# Editing a minibinder against a Cytophagales lipopolysaccharide-assembly protein

A leucine, followed by a glycine and a proline, stood out in an asparagine-rich loop of the target, a lipopolysaccharide-assembly protein from Cytophagales. That loop, with nearby strand and helix residues, formed the site examined here.

Target sequence: MKSRSKNRFFYPVNKKWHSLSKYLVYSLLWSTLVIGLNSCLFSYSFSGASIPADVKTLFVDNFQNNATLGPANLGQDFTDRLREYYQQNSSLNLVDGNGDWSLRGNITSYTVAPIALTAQSQAASNRLTIAVSVTFESKQDDAKNFTQTFSQFADFPQTQTLAQAEPERIPEIFEKLLLDIFNKTAANW

Starting minibinder, 65 residues: SEEEEDEEKKELLDELGEYQEEYLKKQGDPQQLKILLEYVEEQKKNPKDYSIQSIQQHIKQIKSQ

All structures and binding effects described here were predicted by computation, and none was measured. Each mutant was made from the best design so far, called the baseline, and compared with it.

## S to D at position 54

The first edit put a carboxylate in place of S54, in the binder's third helix. The starting design had no reliable placement on the target, so the serine's contacts were unknown. The mutant scored level with the baseline, remained unplaced and was dropped.

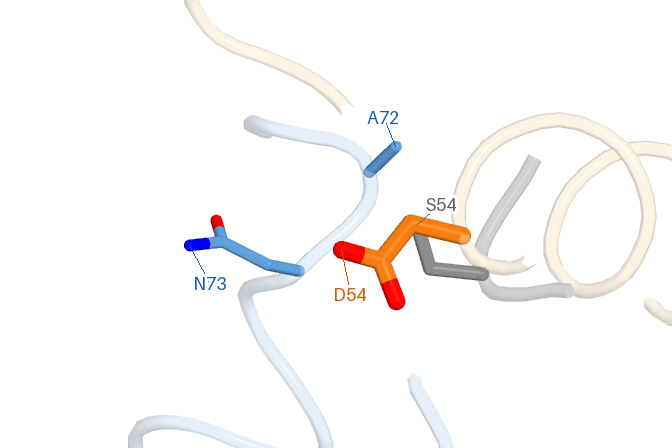
S to D at position 54, with the old side chain in gray, the new one in orange and target residues A72 and N73 in blue. Each close-up shows one of several predicted models, with close polar atoms joined by dashes; the text counts only contacts that most of the models share.

## Y to H at position 50

Binder Y50, a loop residue also without assignable contacts, became a smaller histidine. Again the design scored about even and found no settled pose, so tyrosine stayed.

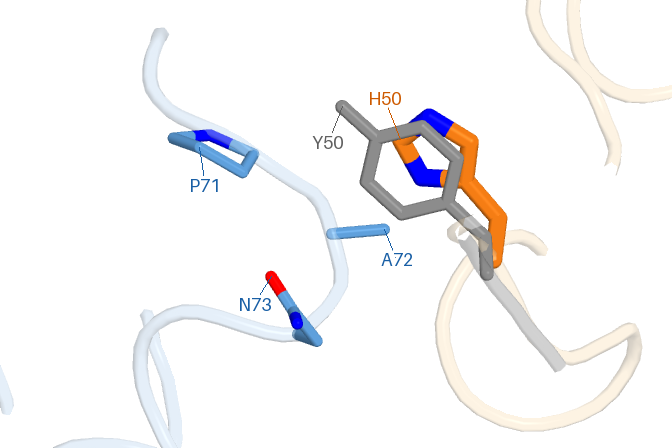
Y to H at position 50, with target P71, A72 and N73.

## Y to E at position 23

In the binder's first helix, glutamate replaced Y23, whose partners were likewise unknown. This mutant scored above the baseline and succeeded it. A defined complex emerged, with E23 against target T68. A slimmer, flexible side chain may have fitted beside that threonine more easily than a ring.

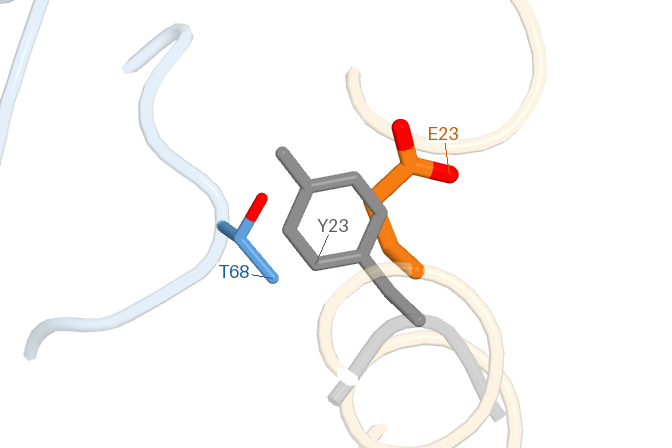
Y to E at position 23, with target T68.

## Q to R at position 20

Binder Q20, in the first helix, touched target T68 and hydrogen-bonded to its backbone. With arginine there, the design scored below the baseline and was discarded. Its placement became uncertain, suggesting that the longer, charged side chain did not suit the interface as it then stood.

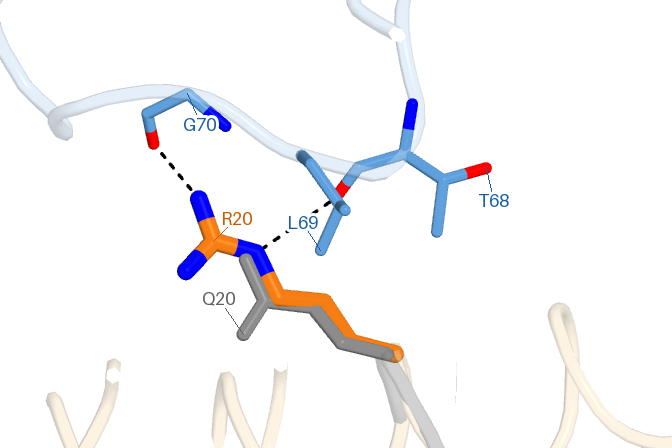
Q to R at position 20, with target T68, L69 and G70.

## L to I at position 36

Isoleucine replaced binder L36, which lay against target L69 from the second helix. The mutant scored on a par with the baseline and was not kept. I36 still met L69, so either hydrophobic isomer apparently served.

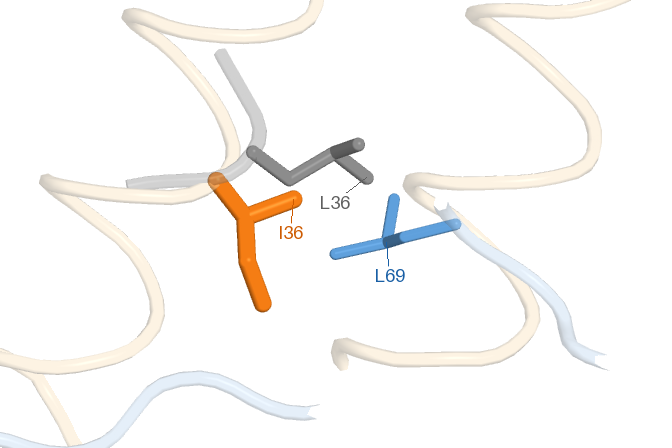
L to I at position 36, with target L69.

## Q to R at position 20 and H to Q at position 58

Arginine again replaced binder Q20, the partner of target T68, while glutamine replaced third-helix H58, which hydrogen-bonded to the backbone of target A67. The pair scored above the baseline, and both edits were carried forward.

R20 hydrogen-bonded to the target backbone at T68 and G70 and lay along T68 and L69. Q58 bonded to the backbone of target N65 and touched N65 and A72. Since arginine alone had scored lower, glutamine probably let it settle where it could donate hydrogen bonds to loop carbonyls. Q58 was never tested without R20.

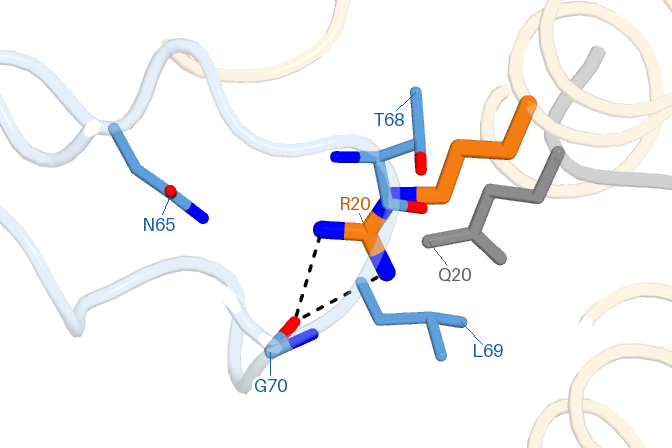
Q to R at position 20, with target N65, T68, L69 and G70.

## R to I at position 20

Binder R20, bonded to the backbone of target T68 and G70, was exchanged for isoleucine. The result scored below the baseline, and arginine stayed. I20 made no lasting contact, the pose shifted, and binder E23 and L24 left target T68. A short hydrocarbon side chain could not supply the hydrogen bonds that had presumably anchored this helix.

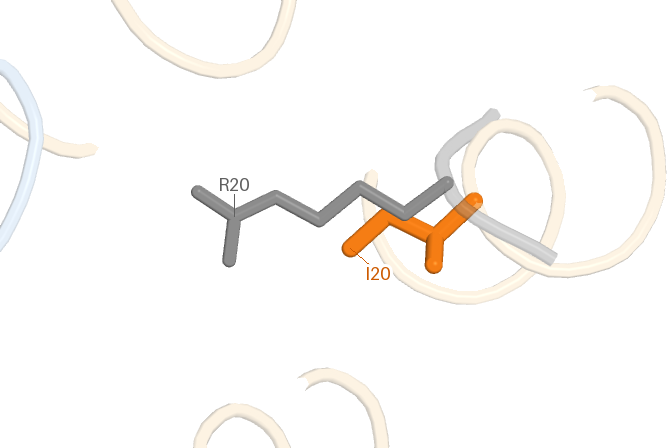
R to I at position 20, with the old binder laid onto the new pose.

## R to F at position 20

Phenylalanine was next substituted for the same arginine, which spanned target T68 to G70. It scored far below the baseline and was rejected. No dependable pose remained, suggesting that a rigid ring could not stand in for a flexible hydrogen-bond donor.

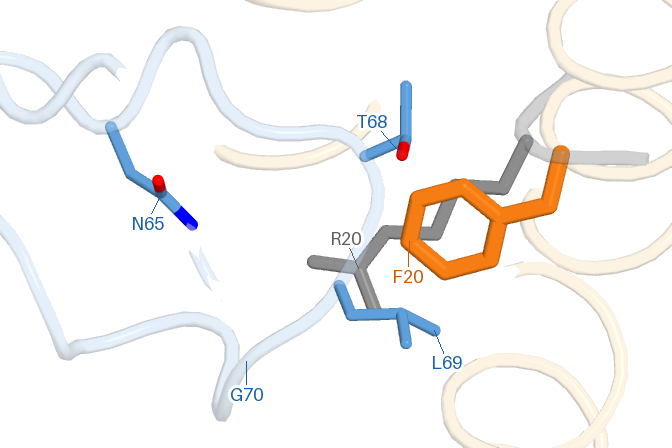
R to F at position 20, laid onto the earlier design's pose, with target N65, T68, L69 and G70.

## S to D at position 54

Binder S54 now rested against target A72 and N73, and aspartate was tried again. This time the mutant scored above the baseline and replaced it. D54 kept the same neighbours, while binder Q61 gained contact with target N66. The local contacts did not explain the gain, although the edit may have needed an established interface to matter.

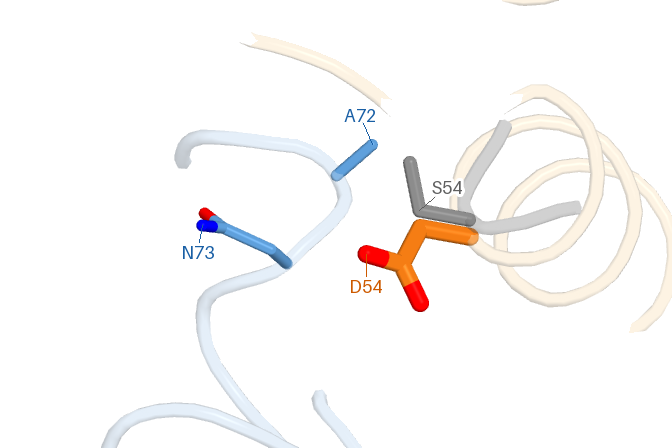
S to D at position 54, with target A72 and N73.

## L to Y at position 36 and I to L at position 55

Binder L36, against target L69, became tyrosine, and third-helix I55, against target A72, became leucine. Together they scored far below the baseline, and neither was retained. The binder could no longer be placed reliably. Tyrosine may have crowded L69, but the effects of the two edits could not be separated.

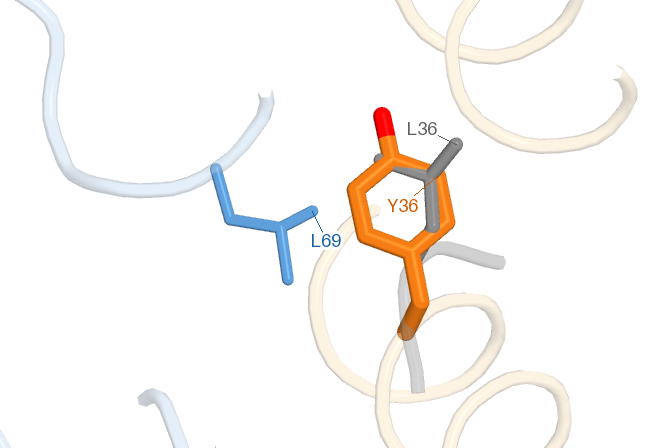
L to Y at position 36, with target L69.

## L to A at position 24 and L to T at position 36

Binder L24 and L36, touching target T68 and L69 respectively, were shortened to alanine and threonine. Scoring below the baseline, this mutant was set aside. A24 had no persistent partner, T36 only grazed L69, and binder I35 lost target L162. Thinner hydrophobic cover was the likely cause, though neither edit was tested alone.

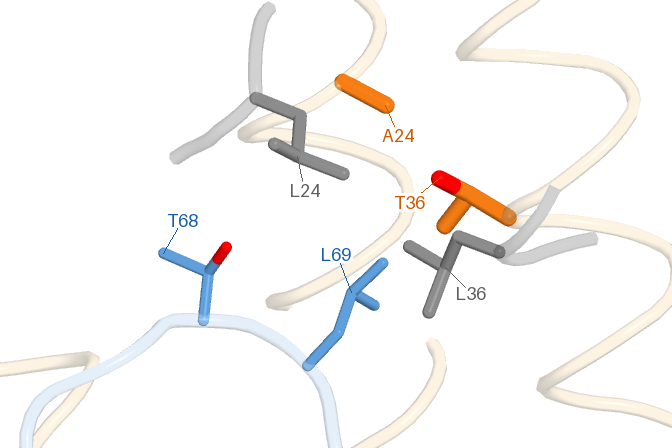
L to A at position 24 and L to T at position 36, with target T68 and L69.

## Q to H at position 58

Binder Q58, which touched target N65 and bonded to its backbone, reverted to histidine. The design scored far below the baseline, so glutamine remained. As in the earlier pairing of R20 with H58, no clear pose formed. Histidine had been accommodated alongside binder Q20, which suggested that the two positions were coupled.

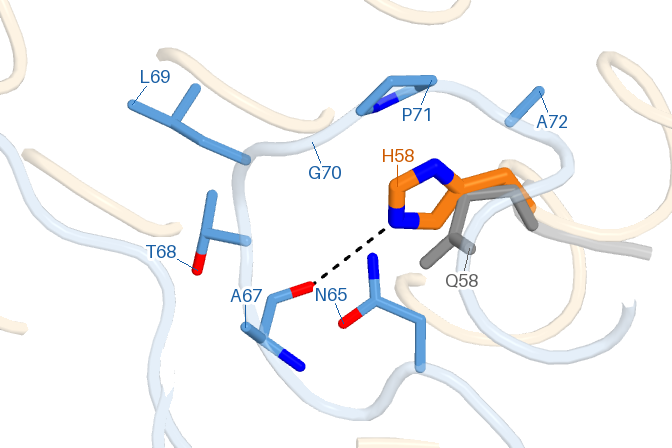
Q to H at position 58, with target N65 and A67 through A72.

## I to Y at position 55

Tyrosine replaced binder I55 beside target A72. The mutant scored about the same as the baseline, which stood. Y55 still touched A72, and binder Q61 gained a hydrogen bond to the backbone of target N65. Binder R20 and Y39, however, lost theirs to target T68 and G70 respectively, so the changes perhaps cancelled.

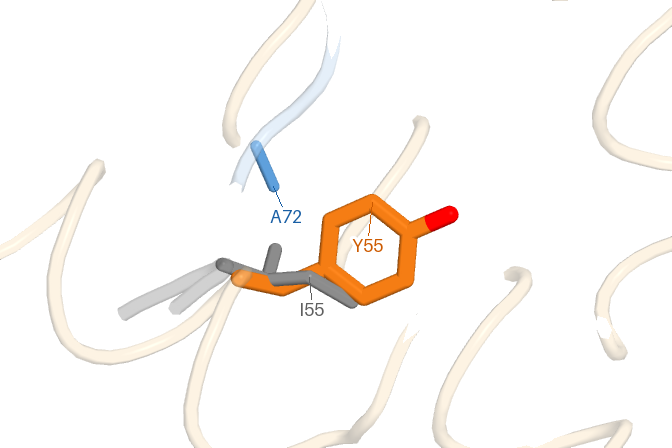
I to Y at position 55, with target A72.

## D to N at position 49

Binder D49, a loop residue that only brushed target N73, became its neutral counterpart, asparagine. This edit scored above the baseline and was kept. N49 had no stable target contact. Elsewhere, binder Q61 gained a bond to the backbone of target N65, while binder R20 lost its bond to target T68. These contacts gave no clear explanation, though removing a negative charge may have helped.

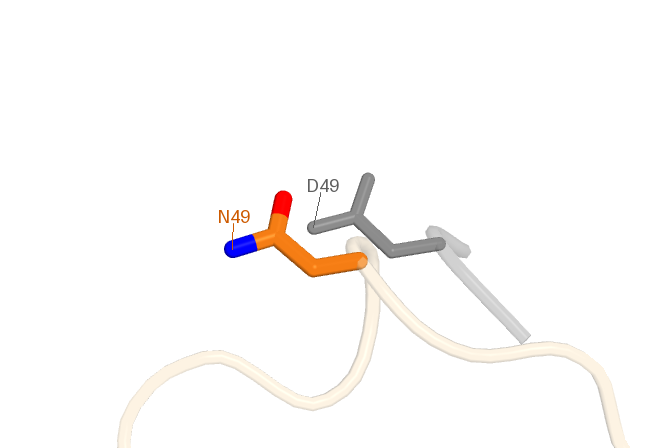
D to N at position 49 of the binder.

## Q to N at position 61

From the third helix, binder Q61 touched target Q64 and hydrogen-bonded to target N66 and the backbone of N65. Shortened to asparagine, it gave a mutant that scored above the baseline and was adopted. N61 kept the N65 bond and bonded to Q64 instead of N66. Binder R20 regained its bond to target T68, and binder Q32 and E38 met target L69 and T161 respectively. The shorter amide plausibly let the helices seat more closely.

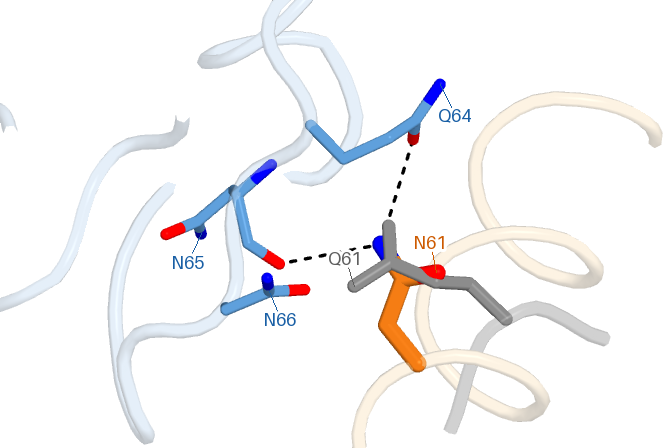
Q to N at position 61, with target Q64, N65 and N66.

## The resulting design and the target's preferences

That mutant was the best overall, carrying R20, E23, N49, D54, Q58 and N61. It scored far above the starting design, with a confidently predicted interface.

Final sequence: SEEEEDEEKKELLDELGEYREEELKKQGDPQQLKILLEYVEEQKKNPKNYSIQDIQQQIKNIKSQ

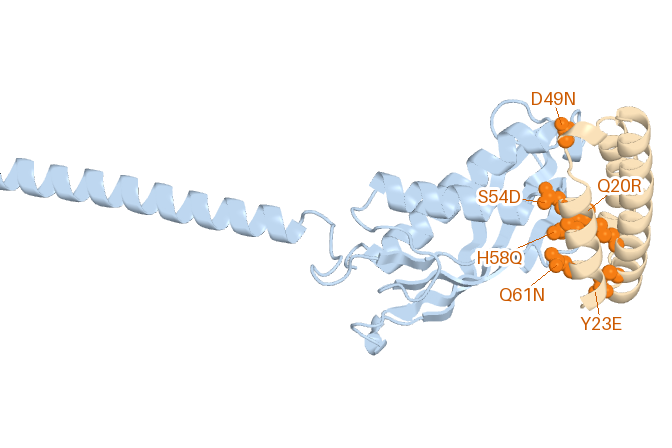
The whole final complex, with the target in pale blue, the binder in pale orange and side chains that differ from the start as orange spheres.

The predictions favored a binder that hydrogen-bonded to the backbone of the target's Q64 to N73 loop while covering its side chains. On the binder, that meant arginine at 20 paired with glutamine at 58, a short amide at 61, and leucine-sized hydrophobic residues at 24 and 36 against target T68 and L69. Glutamate at 23, aspartate at 54 and asparagine at 49 were also preferred, for less certain reasons, while 55 accepted isoleucine or tyrosine. Binder Y39, never edited, bridged target L69 and G70 to the helix bearing L162, A163 and E166.

The predictions disfavored hydrophobic residues at binder position 20, histidine at 58 alongside R20, shrinking 24 and 36 together, and combining tyrosine at 36 with leucine at 55.